User: How does this nanobody sit on its target, an ArnR1-like winged helix-turn-helix domain-containing protein?

Target: MSGYIKERGENLNLKGRLKKRRSRAEIIVDILLAAMEEAKKTQIVYKANLNFRRVKKYLPYLEEKGLIVNTGSEYKTTEKGKQFLRVYQRMDEQLK

Starting nanobody: QVQLVESGGGLVQPGGSLRLSCAASGFEFGFYGMNWVRQPPGKGLEWVSGISAFGESTTYADSVEGRFTIIRDNDKKMVYLQMTSLKTEDTAVYYCAKDGRDSSLKGEVEYDHEGQGTQVTVSS

Structure prediction before any mutation:
């Protein structure tokens, strides 16, 4: 069951966070989180708020770096990708 | 499959305390921020509190700041809400919610909500 909070569609305060430009690292983090439980390319585009042009650039790069793996029709974040996430999240939390 | 099970609600008098618990399973718990949201009688959902993946950043709605404390235990995959100085306005069903993978990046903020919630009633 995917529970949506009723006010989400009507609460413009939260949209301000969603309108900021993301750094390259932030985009990579969003892709890796989207593929934690395996995901098709279309699911990654949706979950990471990207377009197909961008995902076509990022996915091969992340595969080359060993952060994500293609398991056929889906992608999954590797253990190296999880290590990248932990480092980024730790640093990001400490600067807040 | 994401599962969130809330417990610890009950009936308390104004000024009382309760600790809510949320048991999480079916996802990599330590990689996601967690939230408490509530639904007062006859009203929509409202956000109460949030905690970052490592637990080093916490946030609170103005109405509960200073009275509620959010805590997480990543080893036990638990989130808690310690509530003190409870008011009748805190009466609601409380839900634990996982941050979406990209809640900060979509036009819609989504919380995956799988539990039935736990009822908190503050009444004299």
């Amino acid at each position: 069951m995917s529970g949506y909070i009723k006010e989400r569609g009507e609460n413009l305060n939260l949209k301000g966070r969603l309108k900021k430009r993301r750094s390259r690292a932030e985009i990579i983090v969003d892709i890796l989180l989207a593929a934690m439980e395996e995901a098709k390319k279309t699911q990654i585009v949706y979950k990471a708020n990207l377009n197909f042009r961008r995902v076509k650039k990022y996915l091969p790069y992340l595969e080359e770096k060993g952060l994500i793996v293609n398991t056929g029709s889906e992608y999954k974040t590797t253990e190296k990708g999880k290590q990248f996430l932990r480092v980024y999240q730790r640093m990001d939390e400490q600067l807040k | 499959q994401v599962q969130l099970v809330e417990s610890g609600g009950g009936l308390v008098q104004p000024g009382g305390s309760l600790r809510l618990s949320c048991a999480a399973s079916g996802f990599e718990f330590g990689f996601y921020g967690m939230n408490w949201v509530r639904q007062p009688p006859g009203k929509g959902l409202e956000w109460v509190s949030g905690i970052s993946a490592f637990g080093e950043s916490t946030t609170y709605a103005d109405s509960v700041e200073g009275r509620f404390t959010i805590i997480r235990d990543n080893d036990k995959k638990m989130v808690y809400l310690q509530m003190t100085s409870l008011k009748t306005e805190d009466t609601a069903v409380y839900y634990c919610a996982k941050d979406g993978r990209d809640s900060s990046l979509k036009g819609e903020v989504e919380y995956d909500h799988e539990g039935q919630g736990t009822q908190v009633t503050v009444s004299s």

Advisor: It rests mainly against the target's helices. With each chain numbered sequentially, binder F31 lies against target M36, K82, L85 and R86, while binder Y32 meets L33 and binder E28 forms a salt bridge with K82. The binder loop from S52 to E56 surrounds target E93 with hydrogen bonds. All structures here, and all verdicts on whether an edit helps, harms or maintains binding, are computed rather than measured.

User: What does E28D+F31Y do to the binder?

Advisor: It is predicted to weaken binding, so the starting design remains the current lead. The variant has no reliable pose. A shorter acid may reach target K82 less easily, and a hydroxyl may suit F31's partly hydrophobic site poorly, but neither edit can be singled out.

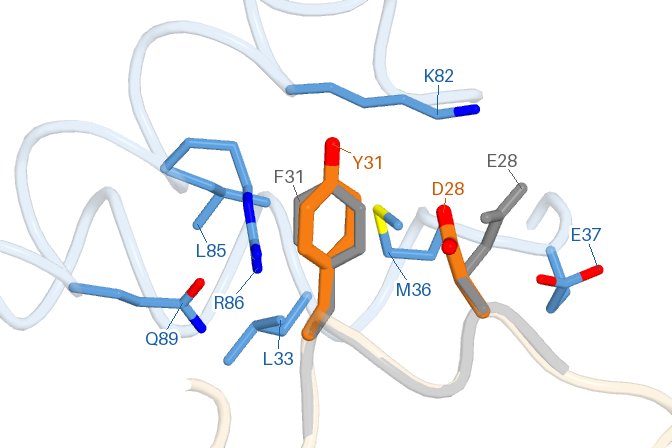
E28D+F31Y is overlaid on the earlier pose near target M36, K82 and L85, with old side chains gray, new ones orange and target residues blue. In every panel, a dashed line is a polar contact in that particular model; some don't hold up in repeat predictions, and the text doesn't count them.

User: What about A53K+Y111V?

Advisor: This pair is predicted to bind worse and is dropped. In the current lead, A53's backbone hydrogen-bonds to target E93, and Y111 rests on target I5. The variant cannot be placed confidently, so crowding by lysine or lost aromatic packing are only possibilities.

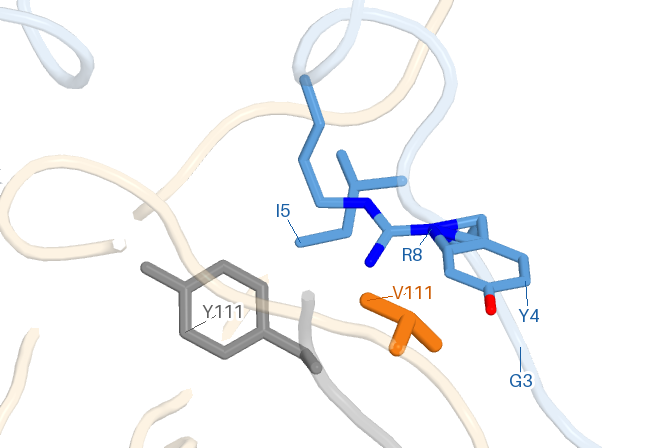
Y111V is overlaid on the earlier pose near target Y4, I5 and R8.

User: And S57R+E108R?

Advisor: This step is predicted to strengthen binding greatly and becomes the current lead. Both old residues only graze the target. In a shifted pose, binder R57 forms a salt bridge with target D92 and lies against K96 despite their like charges. Binder R108 packs against target Y4 and K47 and hydrogen-bonds to the backbone of Y46 and K47. Arginine's reach plausibly outweighs the lost bridge between binder E56 and target R90.

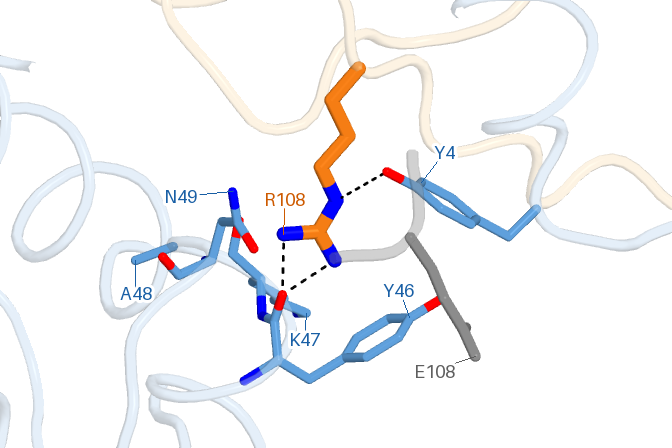
E108R appears near target Y4, Y46 and K47, with the old binder overlaid on the new pose.

User: How does R108G+E110Y fare?

Advisor: It is predicted to leave binding about the same and is not adopted. Glycine gives up R108's hydrogen bonds, while Y110 settles against target G3 and Y4 as the pose shifts. Either tyrosine compensates, or R108 contributes less than its contacts suggest.

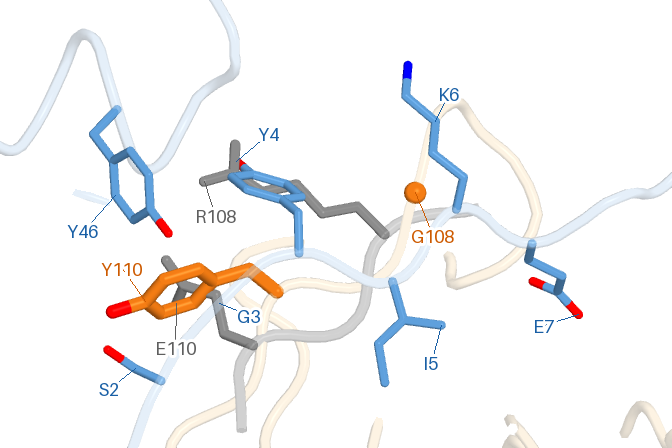
R108G+E110Y is shown beside target G3, Y4 and Y46.

User: What happens with F54L?

Advisor: F54L is predicted to be advantageous and joins the current lead. Leucine keeps the packing against target Q89, R90 and E93 and the backbone hydrogen bond to E93, and also reaches R86. A branched side chain may fit among these long helix side chains more comfortably than a flat ring.

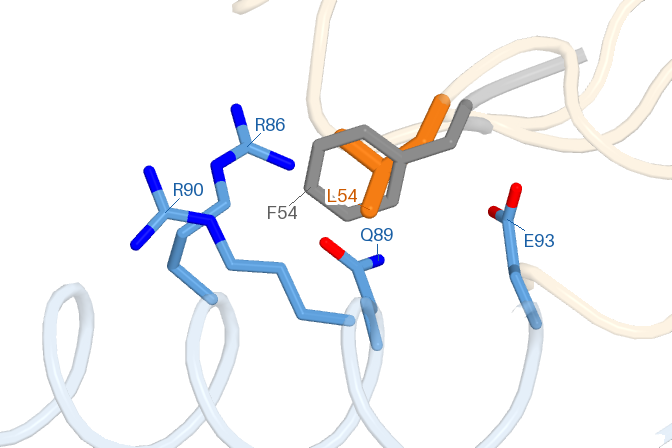
F54L faces target R86, Q89, R90 and E93.

User: What does A53N+L105E do?

Advisor: It is predicted to be very damaging and is discarded. No dependable pose emerges. Binder A53 sits in the loop holding target E93, where room may be limited, whereas L105 only brushes target R8. Both steps that enlarge A53 fare poorly, but each includes another edit.

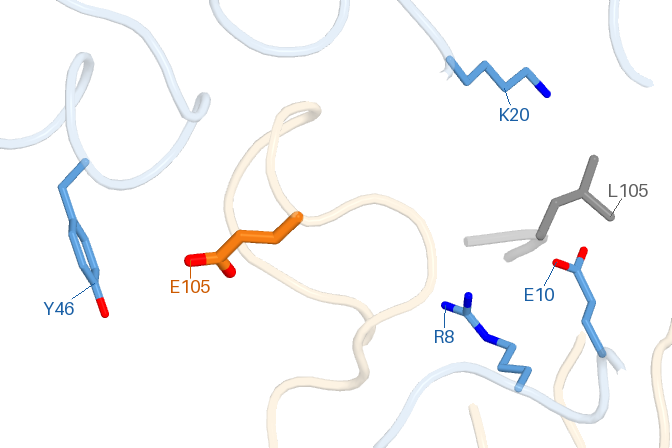
L105E is overlaid on the earlier pose near target R8, E10 and K20.

User: And N35F+R57W?

Advisor: The variant is predicted to bind worse, so the current lead stands. As the pose shifts, binder position 35 trades a hydrogen bond to target R8 for packing against L14. W57 lies against target E93 and K96 but cannot make arginine's salt bridge with D92. Aromatic bulk apparently fails to repay the lost polar contacts.

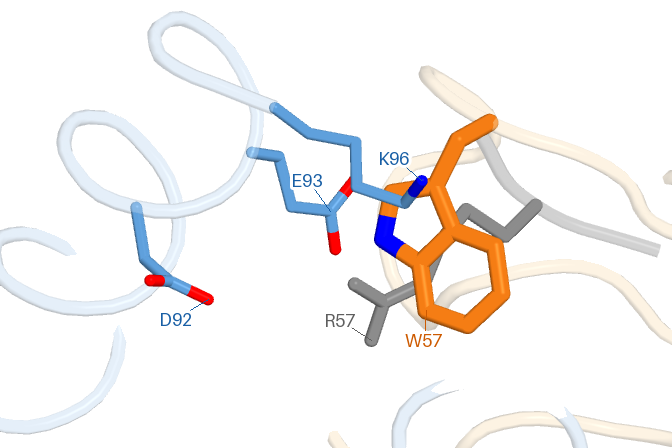
R57W is shown with target D92, E93 and K96.

User: What about F31L?

Advisor: This edit is predicted to weaken binding sharply, and F31 stays. Leucine still touches target M36, L85 and R86 but loses K82 and the backbone hydrogen bond to Q89. The pose shifts, and binder G30 and Y32 lose their hydrogen bonds to target R86 and L33. The ring probably both fills its site and positions the surrounding loop.

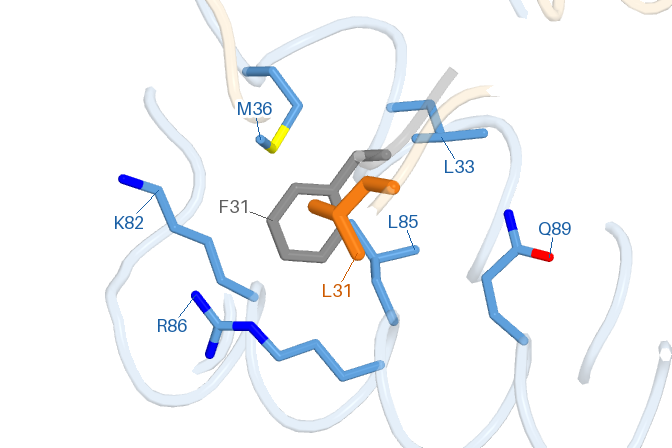
F31L sits among target M36, K82, L85, R86 and Q89.

User: How does R101P+D112M compare?

Advisor: It is predicted to bind better, and both edits carry forward. Binder R101 forms a salt bridge with target D30 but sits near the positive R22. In the shifted pose, proline nestles against target D30, L33, A34 and K47, and binder D102 gains a salt bridge with R22. M112, like the aspartate it replaces, hardly meets the target. Relieved repulsion and a stiffer loop could explain the gain, though proline's share is not isolated.

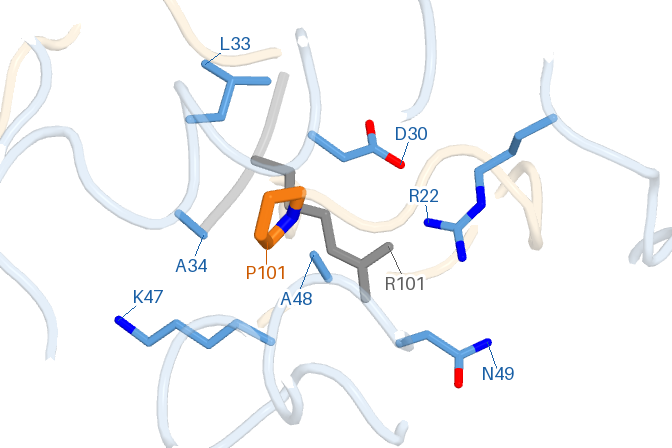
R101P is shown with target R22, D30, L33, A34 and K47.

User: What comes of E28N+R57H?

Advisor: Binding is predicted to weaken greatly, so neither edit is kept. N28 retains contact with target M36 and hydrogen-bonds to E37, but the salt bridge with K82 disappears. H57 keeps arginine's packing against target E93 and K96 and adds a bond to E93's backbone. The pose shifts, costing binder G55 and S104 their backbone hydrogen bonds. Removing the charges may disturb how the whole binder sits.

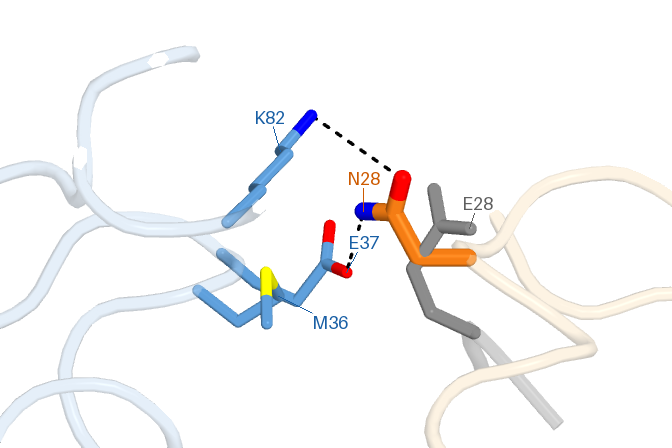
E28N appears beside target M36, E37 and K82.

User: And N35D+G107V?

Advisor: This step is predicted to be tolerated, without displacing the current lead. Binder position 35 now has no stable target contact with either side chain. V107 packs against target R17, where glycine only skims the nearby loop, but this brings no evident benefit.

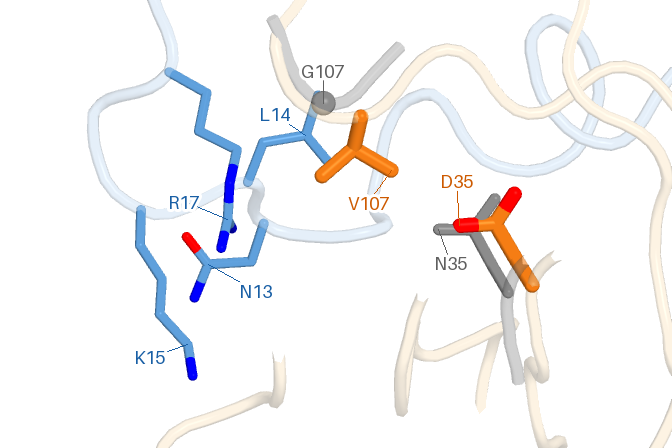
N35D+G107V is shown with target L14, K15 and R17.

User: What does Y32V+S103T do?

Advisor: The pair is predicted to bind far worse and is set aside. In the current lead, Y32 packs against target L33 and hydrogen-bonds to its backbone, while S103 hydrogen-bonds to target D30. Valine lacks tyrosine's reach and hydroxyl, and threonine's methyl could crowd D30. Without a trustworthy pose for the variant, both explanations remain tentative.

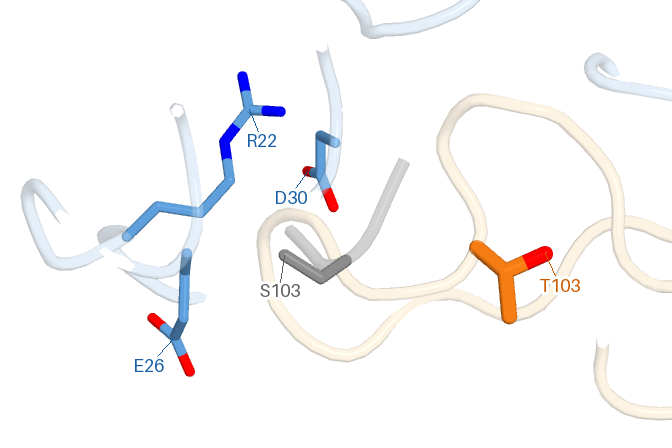
S103T is overlaid on the earlier pose near target R22, E26 and D30.

User: How about V109F+E110K?

Advisor: Binding is predicted to stay much the same, and the current lead is retained. F109, like valine, only grazes the target around L12, while K110 makes faint new contact with target Y46 and K47. These positions seem too peripheral for bulk or charge reversal to matter much.

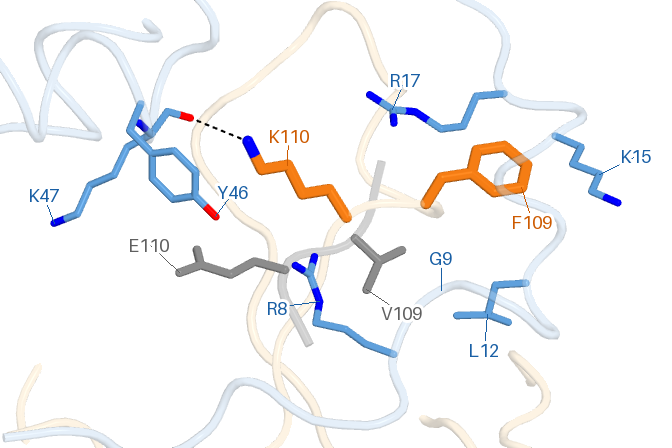
V109F+E110K is shown near target L12, R17, Y46 and K47.

User: What happens with E56Y+P101N?

Advisor: It is predicted to be severely damaging and goes no further. The binder adopts a different pose, with Y56 contacting target D92 and K96 instead of E93. N101 hydrogen-bonds to the backbone of target L33 but loses proline's packing against D30, A34 and K47. Two contact regions change together, so either could be responsible.

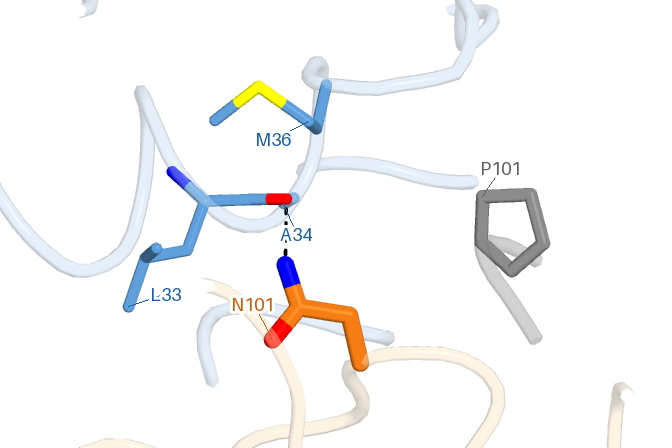
P101N appears near target L33, A34 and M36, with the old binder overlaid on the new pose.

User: And E56Y+R57A?

Advisor: This variant is also predicted to bind much worse and is rejected. The pose again differs: Y56 meets target R17 and D92, while A57 loses arginine's packing against E93 and K96. E56Y is common to both steps, which casts suspicion on it without isolating it.

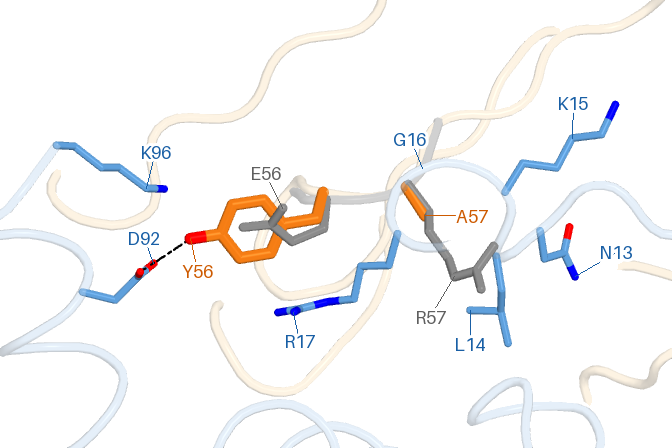
E56Y+R57A appears near target R17, D92 and K96, with the old binder overlaid on the new pose.

User: What about L105I+G107Q?

Advisor: These edits are predicted to be neutral and are not carried forward. Binder position 105 moves its packing from target K19 to R17, and Q107 only brushes K15. One modest loop contact seems to substitute for another.

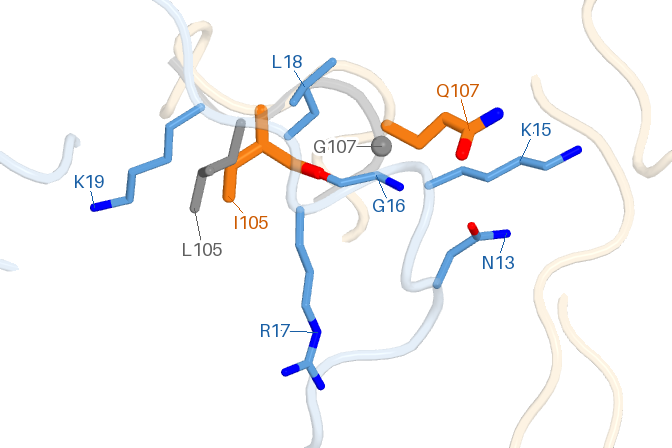
L105I+G107Q lies alongside target K15, R17 and K19.

User: How does G107A+Y111I fare?

Advisor: Little change in binding is predicted, so the current lead holds. A107 scarcely reaches the target. I111 touches target L12, whereas tyrosine has no steady partner in this pose, but that extra packing apparently counts for little.

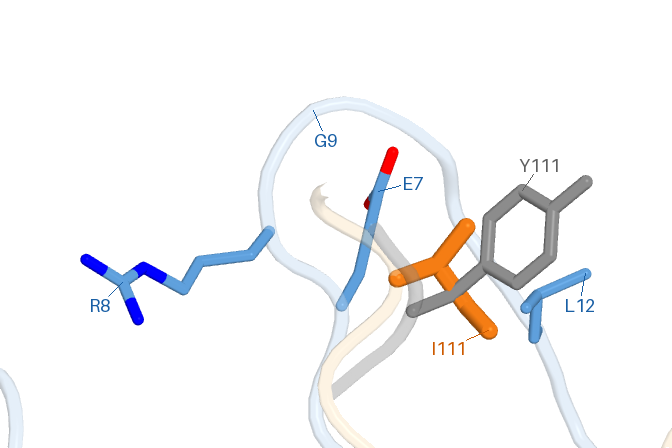
Y111I is shown near target E7, R8 and L12.

User: And Y111R?

Advisor: It is predicted to be tolerated, with no gain, and Y111 remains. Arginine only skims target Y46, consistent with position 111 lying at the edge of the present interface.

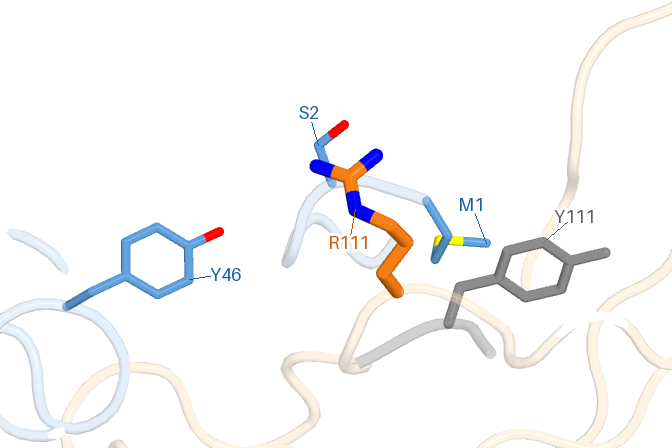
Y111R appears near target M1, S2 and Y46, with the old binder overlaid on the new pose.

User: What does S104F do?

Advisor: S104F is predicted to weaken binding, so serine is kept. Binder S104 makes a backbone-to-backbone hydrogen bond with target K20 and rests against R22. Phenylalanine loses both contacts, and binder D102 loses its salt bridge with R22 and its packing against A48. The ring is probably too bulky for the loop to lie close.

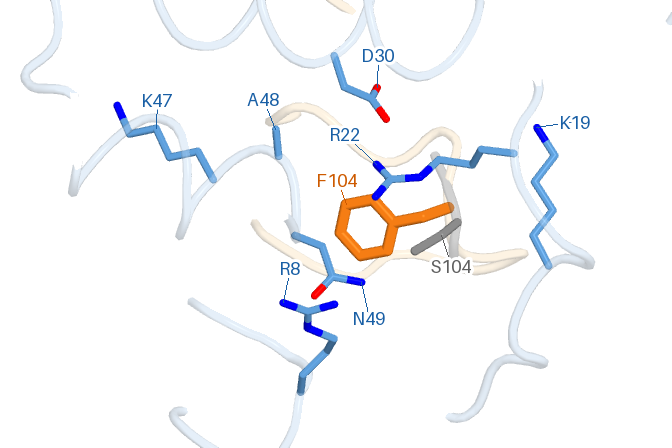
S104F is shown near target K19, R22 and A48.

User: Which design ranks best overall?

Advisor: The one carrying F54L+S57R+R101P+E108R+D112M. It is predicted to bind far better than the start, with a confidently modelled interface.

Its sequence: QVQLVESGGGLVQPGGSLRLSCAASGFEFGFYGMNWVRQPPGKGLEWVSGISALGERTTYADSVEGRFTIIRDNDKKMVYLQMTSLKTEDTAVYYCAKDGPDSSLKGRVEYMHEGQGTQVTVSS

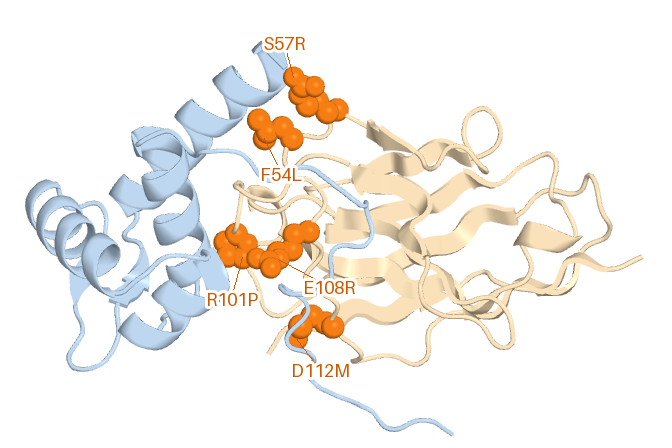
The final complex shows the target in pale blue and the binder in pale orange, with side chains that differ from the start as orange spheres.

User: What does this target want from a binder?

Advisor: The predictions favor three contact regions. In the first, binder F31 supplies a ring against target M36, K82, L85 and R86, flanked by glutamate at 28 for K82 and tyrosine at 32 for L33. In the second, binder residues 52 to 56 hydrogen-bond to target E93, with a small residue at 53, leucine at 54 and glutamate at 56, followed by arginine at 57. In the third, binder P101 packs against target L33 and A34, D102 pairs with target R22, and serines at 103 and 104 bond to target D30 and K20.

Single edits support F31, L54 and S104 most directly, while the other preferences rest on paired edits or contacts alone. The predictions argue against shrinking F31 or Y32, adding bulk at 53, 56 or 104, or removing the charges at 28 and 57. Binder positions 107 to 111 accept varied side chains in the improved designs, with little predicted gain.